# An antibody Fv against an Actinomycetes macro domain: side chains at a helical site

A surface built from small side chains gives a binder little to grip, while charged groups around it are costly to bury without partners. This site, on a macro domain-containing protein from Actinomycetes, posed both problems. An alanine-rich helix lay beside modest hydrophobic patches, bordered by arginines and acidic residues. Nothing was measured in the laboratory, and all structures and effects on binding came from a model.

Target sequence: MVVIEVVRGDITEENVDAVVTAANESLLGGGGVDGAVHRAAGPRLAEAGAAIGPCLPGDAMATPAFDLDPPIRHVIHTVGPVWEGGDQGEAEVLASCYRRSVQVAEELGARSMAFPAIATGVYGYPAD

Starting Fv: VH: EVQLVESGGGLVQPGGSLRLSCAASGFTSSSSYVHWVRQAPGKGLEWVAYIRLSNGVTYYADSVKGRFTISADTSKNTAYLQMNSLRAEDTAVYYCARDNLRLGVNNAAYWGQGTLVTVSS VL: DIQMTQSPSSLSASVGDRVTITCRASQSGPGTVAWYQQKPGKAPKLLIYSTDYLASGVPSRFSGSRSGTDFTLTISSLQPEDFATYYCQQIYRGTYTFGQGTKVEIK

Modelled complex:
């Protein structure tokens, strides 16, 4: 059974095994949620991203969570589409981001995970 | 249990070709890298090439670029290293290696036993 | 590219000794460092990833650390099974750059 909660809060403060960040292809950090995740995890997150990147749109990759650990053991980096009108396959790429992020969380043995919200806050989906 | 088994090594003349295989079992990740790493007799480890299984992206060490081709058949859970225009300095034990997602995507947590390639007249 | 200069190239030590192996990156920068152990005729075994994370099943006597561009593997109390060759590795863009290795021999 999967439990889904919608919460208002900072994704970096969620008590989950893994957090998903909205990364760019370089995995070196950026603005918004990705910036917040990188600031909270510390500079070692970008070092790990540099080791495994680049990450293509629609894919997901994991690193340790560094200064977020504990309680967050993993950061899952996923790269969404550049939205250009919705008829360039963006929906399929976005769906792939969610699918791959869940697959990665399962392979990590994560029992819980949090996704960033599109609109207003931090949301989480349990793994499985 | 995860396992990697290399095959295809042997004796070959300079200028010859060989194809190495790396059969994998027990892996569950489609987002991992497969690497080839070689070790000349009595020498250290040298990275050769990788392929990222999720998208087929490859990269090669300068010493083998243009001569070696890495590929994968995900339906057979097998990676390959096609080695052409072999030289004496390519003599080595060739290992395949894969990451363990629990340790990070890029760490070579799993290694095969190695297969010996000897390039000699 | 980043080069990894590993020192010493060999050392002799006794069971119970504290052993330190250093790997210097040619520049501070992107990527992570891993450490591997290799025994004769065997494949390398991952010990440390991401500088100081211990791989599964690796005894706690192994540790990793960093100071600037210097990365260090420490074995706090050498055991008979630890006599082997050790390699550091920079990982960047999925590629591996290995140090030349350090052979740890029984005194």
């Amino acid at each position: 059974m999967v439990v889904i909660e919608v919460v208002r809060g900072d994704i970096t403060e969620e008590n989950v095994d893994a957090v998903v960040t909205a990364a760019n292809e370089s995995l070196l950090g950026g603005g918004g949620v990705d910036g917040a995740v990188h600031r909270a995890a510390g500079p070692r997150l970008a070092e790990a991203g540099a080791a495994i990147g680049p990450c293509l749109p629609g894919d997901a990759m994991a690193t340790p969570a560094f200064d977020l650990d504990p309680p967050i053991r993993h950061v899952i980096h996923t790269v969404g589409p550049v939205w250009e009108g919705g008829d360039q396959g963006e929906a399929e790429v976005l769906a792939s981001c969610y699918r791959r992020s869940v697959q990665v969380a399962e392979e990590l043995g994560a029992r819980s995970m949090a996704f960033p919200a599109i609109a207003t806050g931090v949301y989480g989906y349990p793994a499985d | 249990e995860v396992q990697l088994v290399e095959s295809g090594g042997g004796l070959v003349q300079p200028g010859g070709s060989l194809r190495l295989s790396c059969a994998a079992s027990g892996f569950t990740s489609s987002s991992s890298y497969v690497h080839w790493v070689r070790q000349a007799p009595g020498k250290g480890l040298e990275w050769v090439a990788y392929i990222r299984l999720s998208n087929g992206v490859t990269y090669y060490a300068d010493s083998v670029k243009g001569r070696f081709t890495i590929s994968a058949d995900t339906s057979k859970n097998t990676a390959y290293l096609q080695m052409n225009s072999l030289r004496a300095e390519d003599t080595a034990v060739y290992y395949c290696a894969r990451d363990n997602l629990r340790l990070g995507v890029n760490n070579a947590a799993y290694w095969g036993q190695g297969t010996l390639v000897t390039v000699s007249s | 590219d980043i080069q990894m200069t590993q020192s010493p190239s060999s050392l002799s030590a006794s069971v119970g000794d504290r052993v330190t192996i250093t790997c210097r990156a040619s520049q501070s920068g992107p990527g992570t460092v891993a450490w591997y152990q290799q025994k004769p005729g065997k494949a390398p075994k991952l010990l440390i990833y991401s500088t100081d994370y211990l791989a599964s099943g690796v005894p706690s006597r192994f540790s990793g650390s960093r100071s600037g561009t210097d990365f260090t593997l420490t074995i706090s109390s050498l055991q008979p099974e630890d006599f082997a060759t050790y390699y550091c590795q920079q990982i960047y863009r999925g590629t591996y750059t290995f140090g030349q290795g350090t052979k740890v021999e029984i005194k």

Numbering is sequential along each chain and follows no antibody scheme. Binder residues carry the prefix VH or VL, and the parent is the best design at the time of each step.

In the starting model, CDR-L3 formed main-chain hydrogen bonds with target A50 and A51, near the end of the alanine-rich helix. VL D52 and VL R66 made salt bridges to target R44 and E47, respectively, and VH R52 made another to target D59. CDR-H3 covered target I52 and reached V104, E107 and L108 on a second target helix.

## Step 1: VL D52G+I91M

VL D52G+I91M produced a large predicted loss. In the parent, VL D52 in CDR-L2 paired with target R44, and VL I91 in CDR-L3 rested against target A51. The variant could not be placed reliably, so its contacts were unknown. Glycine removed a complementary charge, and methionine replaced a branched side chain with a longer, more flexible one. Either could have been responsible, and neither was kept.

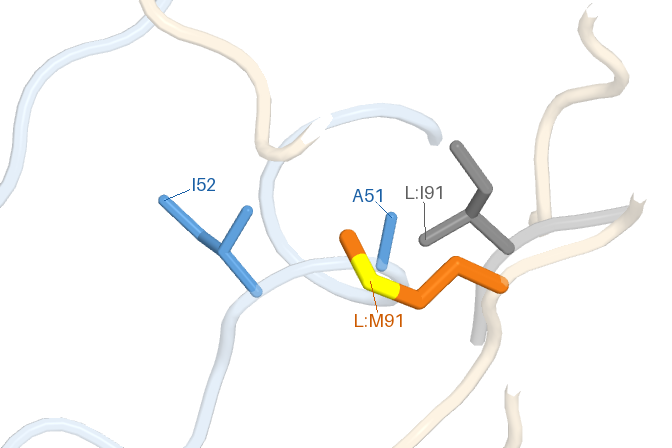
VL I91M near target A51 and I52, with the old side chain in gray, the new one in orange and target residues in blue. In every panel, a dashed line is a polar contact in that particular model; the discussion ignores those that don't recur across predictions.

## Step 2: VL R93A

With VL R93A, computed binding went down sharply. This CDR-L3 arginine had bonded to target A50 and A51 through its main chain, which alanine could in principle also do, yet the model found no dependable arrangement for the complex. The parent's contacts therefore did not explain the loss. The long side chain may have supported the loop's shape or its fit against the helix end. The parent stood.

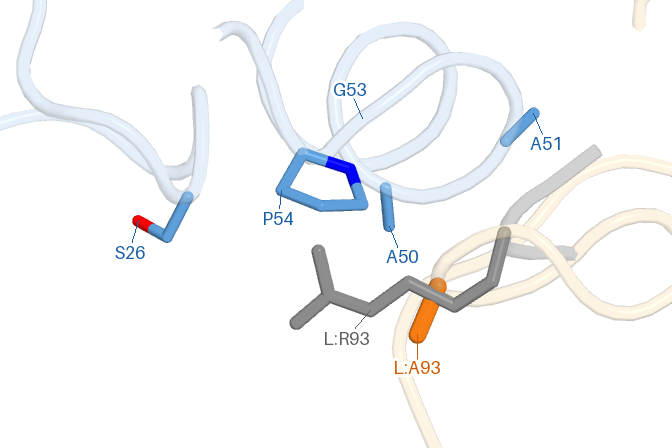
VL R93A with target S26, A50, A51, G53 and P54.

## Step 3: VH L101K+R102I and VL P30R

The combination of VH L101K+R102I and VL P30R was predicted to be damaging. In CDR-H3, VH L101 had lain against target V104, E107 and L108, whereas lysine only grazed the latter two and formed no salt bridge with the glutamate. Isoleucine at VH 102 still touched target L108 but could not donate the arginine's hydrogen bond to its backbone. In CDR-L1, VL R30 gave up the proline's contact with target A50. Each change removed something, so the cost could not be assigned, and all were dropped.

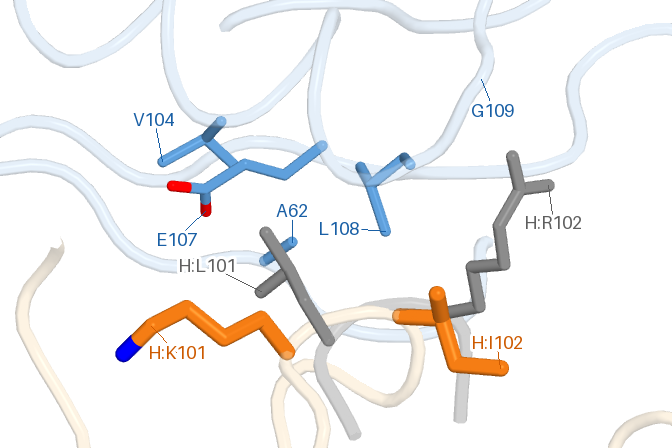
VH L101K+R102I beside target V104, E107 and L108.

## Step 4: VL D52R+I91T+R93F

By the model, VL D52R+I91T+R93F was far less likely to bind. Arginine put a positive charge where aspartate had paired with target R44, threonine brought a hydroxyl to the nonpolar contact with target A51, and phenylalanine replaced the arginine whose backbone held the helix end. No trustworthy structure emerged. Charge repulsion was a plausible cause, although step 2 had shown that replacing VL R93 alone could bring a loss of this order. The variant was discarded.

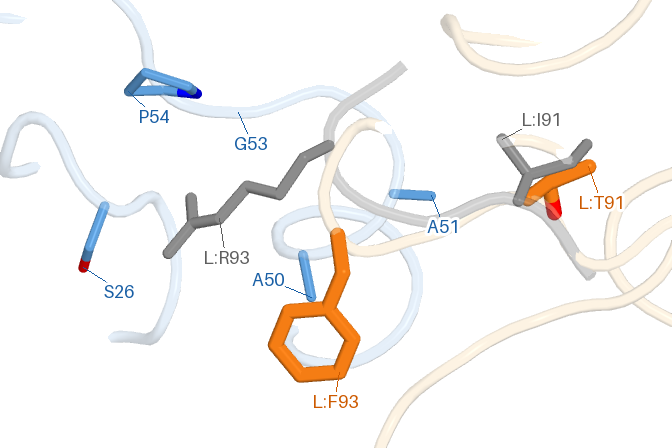
VL I91T+R93F, with the variant laid onto the parent's pose, near target S26, A50, A51, G53 and P54.

## Step 5: VL G29R

VL G29R left computed binding about where it was. Neither glycine nor arginine at this CDR-L1 position held a lasting contact with the target, which suggested that the added charge stayed in solvent. Elsewhere, VL R93 settled against target A50, while VH L101 lost touch with target V104 and VL S50 lost its backbone hydrogen bond to target R44. The change appeared tolerated but was not adopted.

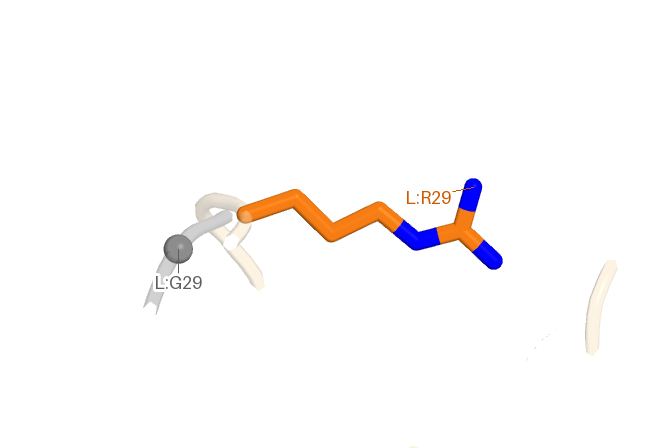
VL G29R, with no target residue close enough to be drawn.

## Step 6: VL G31D

A large predicted loss followed VL G31D. The glycine, also in CDR-L1, had sat just within reach of target E47, A50 and A51, and the variant had no reliably modelled binding mode. There was probably little room for a side chain so near the helix, and a carboxylate may also have been repelled by target E47. Glycine was retained.

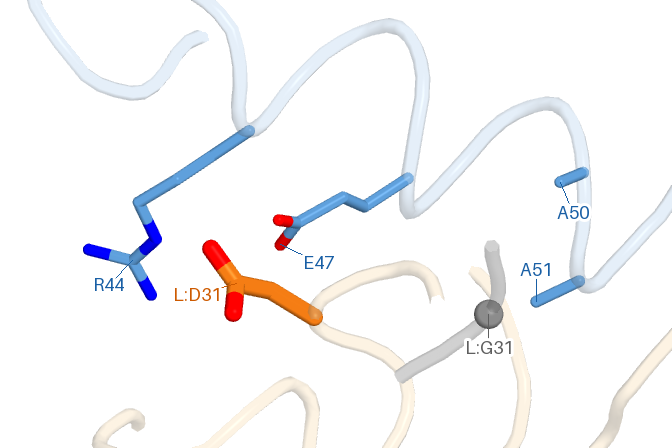
VL G31D, superimposed on the parent's pose, with target R44, E47, A50 and A51.

## Step 7: VL Y92F+R93G

VL Y92F+R93G was predicted to be severely damaging. In the parent's CDR-L3, VL Y92 leaned on target A50, next to the main-chain bonds from VL R93. The model could not position the variant with any certainty. Phenylalanine removed only a hydroxyl, whereas glycine removed a whole side chain and may have loosened the loop. Step 2 made the arginine the likelier cause, without clearing the tyrosine change. Both were left behind.

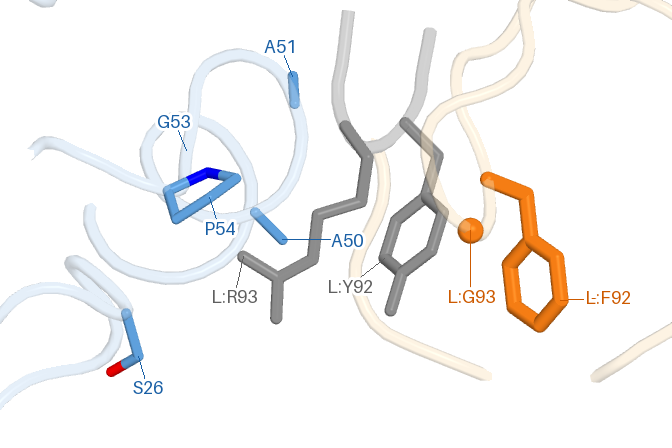
VL Y92F+R93G, overlaid on the parent's pose, near target S26, A50, A51, G53 and P54.

## Step 8: VH L101V and VL P30L+Y53L

With VH L101V and VL P30L+Y53L, computed binding went up. All the changed positions nevertheless touched less of the target. VH V101 kept only target E107, VL L30 made no lasting contact, and VL L53 in CDR-L2 kept target P64 while releasing R44 and F66. The backbone bond from VL S50 to target R44 also disappeared.

New hydrogen bonds formed elsewhere, from VH S30 to target E107 and from VL R93 to the backbone of target S26. Smaller side chains at VH 101 and VL 53 may have let the Fv seat differently, but no single change could be credited. This variant became the parent.

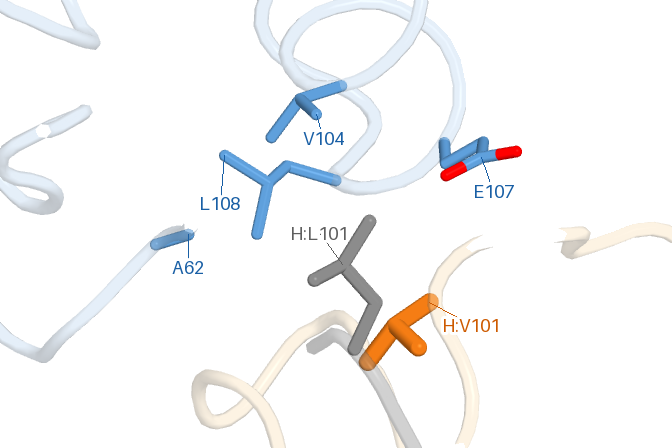
VH L101V with target A62, V104, E107 and L108.

## Step 9: VH A109E and VL L53Y

VH A109E together with VL L53Y made the Fv less likely to bind, by the model. The restored tyrosine lay against target F66, where leucine had met P64. VL S50 regained its bond to target R44, and VH N55 gained one to target D59. VH 109 in CDR-H3 had no persistent target contact as either residue. These contacts did not account for the loss. The glutamate might have disturbed the base of its loop, so the step did not establish that leucine beat tyrosine. Neither change was kept.

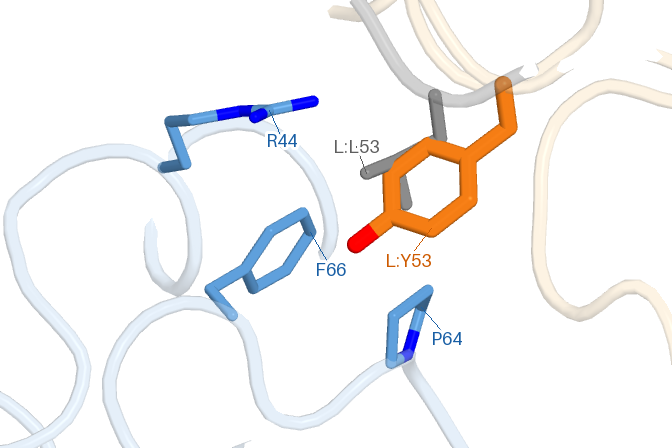
VL L53Y among target R44, P64 and F66.

## Step 10: VH S30G and VL I91L+G94A

VH S30G with VL I91L+G94A was predicted to be tolerated, with no clear gain or loss. In CDR-H1, glycine gave up the serine's hydrogen bonds to target Q103 and E107. In CDR-L3, VL L91 only brushed target A51, and both VL R93 and VL A94 lacked the parent's main-chain bonds to that residue. Those interactions seemed dispensable in this background, unless something unseen compensated for them. The parent remained in place.

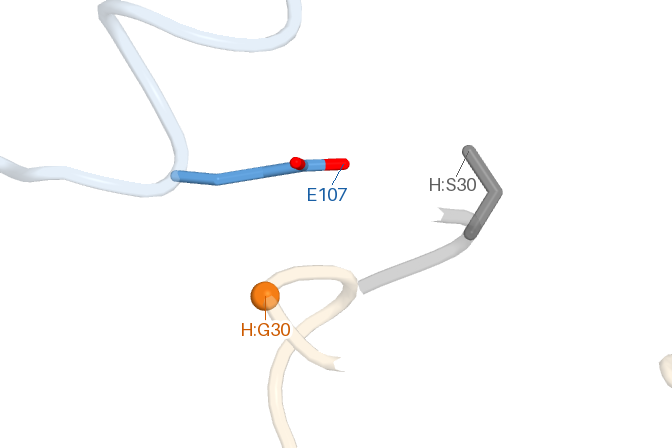
VH S30G beside target E107, with the old binder laid onto the new pose.

## Step 11: VH S54Y

VH S54Y brought a predicted gain. In the parent, this CDR-H2 serine scarcely reached target D59 and R100, whereas tyrosine lay against both. An aromatic ring offers a broad face to an arginine side chain, and its hydroxyl is comfortable in polar surroundings, so tyrosine probably filled space that serine had left open. Made alone, the change could be credited with the gain, and it was carried forward.

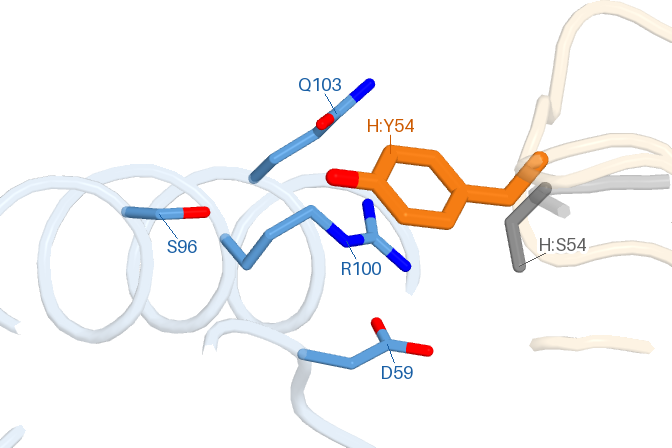
VH S54Y with target D59, S96, R100 and Q103.

## Step 12: VH V57A+N106L

VH V57A+N106L was predicted to be advantageous. VH N106 in CDR-H3 had made only glancing contact with target A51 and I52, while leucine fitted against I52. VH 57 in CDR-H2 did not engage the target before or after. Elsewhere, VL R93 came to rest on target G53 and VL G94 gained a main-chain bond to target A51, although VH S30 lost its backbone bond to target E107. Replacing an amide with hydrocarbon beside an isoleucine was the likeliest explanation, but it was not tested separately. Both changes entered the parent.

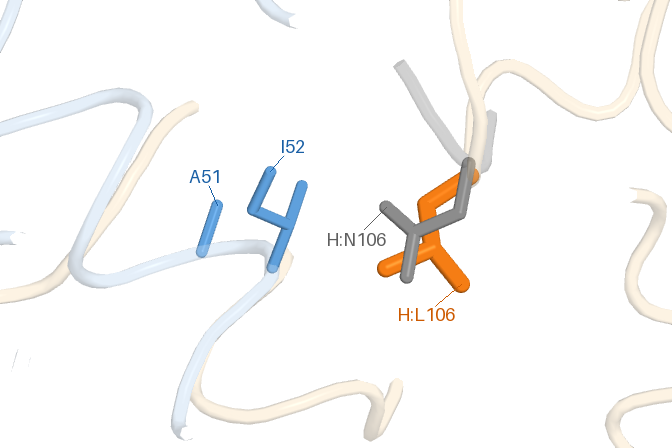
VH N106L next to target A51 and I52.

## Step 13: VL R93S

Computed binding went down with VL R93S. Serine preserved the main-chain bonds to target A50 and A51. It lost the arginine's hydrogen bonds to the backbone of target S26 and G49, along with its close fit against target A50 and G53. VH Y33 also parted from target M61. This suggested that the arginine side chain mattered in its own right, by reaching backbone carbonyls beyond a short residue's range. That reading agreed with the losses in variants carrying alanine, phenylalanine or glycine here, although their parent had not shown these side-chain bonds. Arginine stayed.

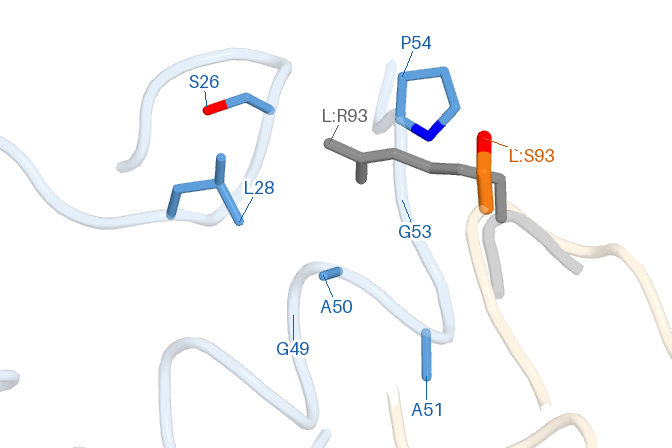
VL R93S with target S26, G49, A50, A51 and G53.

## Step 14: VH Y54W

VH Y54W left the design much less likely to bind, by the model. Tryptophan hydrogen-bonded to target D59 and lay against D59 and M61, giving up the tyrosine's contact with target R100. The Fv shifted, breaking the VH R52 salt bridge to target D59 and the hydrogen bonds from VH S30 to target Q103 and VH S31 to target R100. New bonds from VH R52 to the backbone of target I52 and P54, and from VH N55 to target D59, apparently did not compensate. The indole was probably too bulky for the space that suited tyrosine, and it was not adopted.

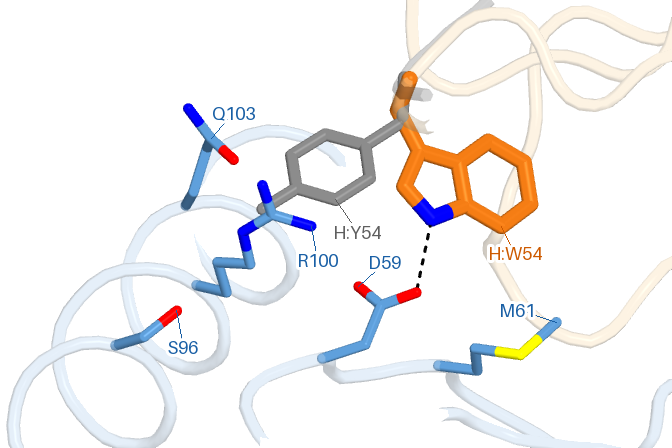
VH Y54W with target D59, M61, S96, R100 and Q103.

## The resulting design

The best design came from step 12 and carried VH S54Y+V57A+L101V+N106L and VL P30L+Y53L. It was predicted to be far more likely to bind than the starting Fv, and its interface was modelled with confidence.

Final Fv: VH: EVQLVESGGGLVQPGGSLRLSCAASGFTSSSSYVHWVRQAPGKGLEWVAYIRLYNGATYYADSVKGRFTISADTSKNTAYLQMNSLRAEDTAVYYCARDNVRLGVLNAAYWGQGTLVTVSS VL: DIQMTQSPSSLSASVGDRVTITCRASQSGLGTVAWYQQKPGKAPKLLIYSTDLLASGVPSRFSGSRSGTDFTLTISSLQPEDFATYYCQQIYRGTYTFGQGTKVEIK

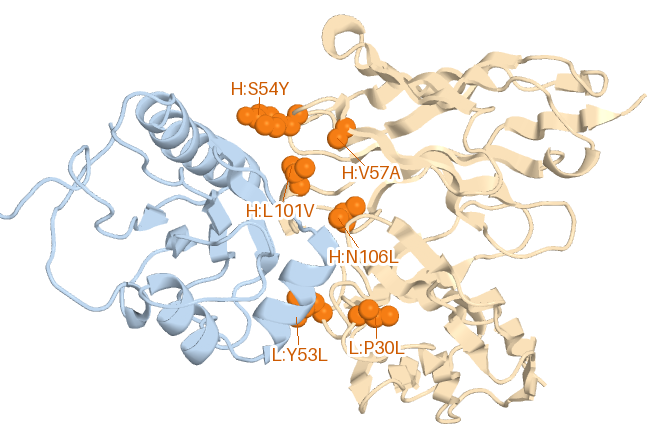
The whole final complex, with the target in pale blue, the binder in pale orange and side chains that differ from the start as orange spheres.

## What this target wants from a binder

At the end of the alanine-rich helix, the predictions favored recognition of the target's backbone. Arginine at VL 93 combined main-chain bonds to target A50 and A51 with side-chain reach to S26 and G49, and every variant lacking it suffered a predicted loss. Nonpolar contact completed this patch, with VL I91 and VL Y92 on the alanines and VH V105 and VH L106 on target I52.

At the charged border, the model preferred tyrosine at VH 54, against target D59 and R100, over both serine and tryptophan. The best design also paired VH R52 with target D59, VL D52 with target R44 and framework VL R66 with target E47, although none of these was tested alone. Compact aliphatic residues at VH 101 and VL 53 were favored only as part of a combination.

The predictions argued against replacing VL R93, putting an acid in place of VL G31 or enlarging VH 54 to tryptophan. Less directly, they also argued against removing or reversing the negative charge at VL 52.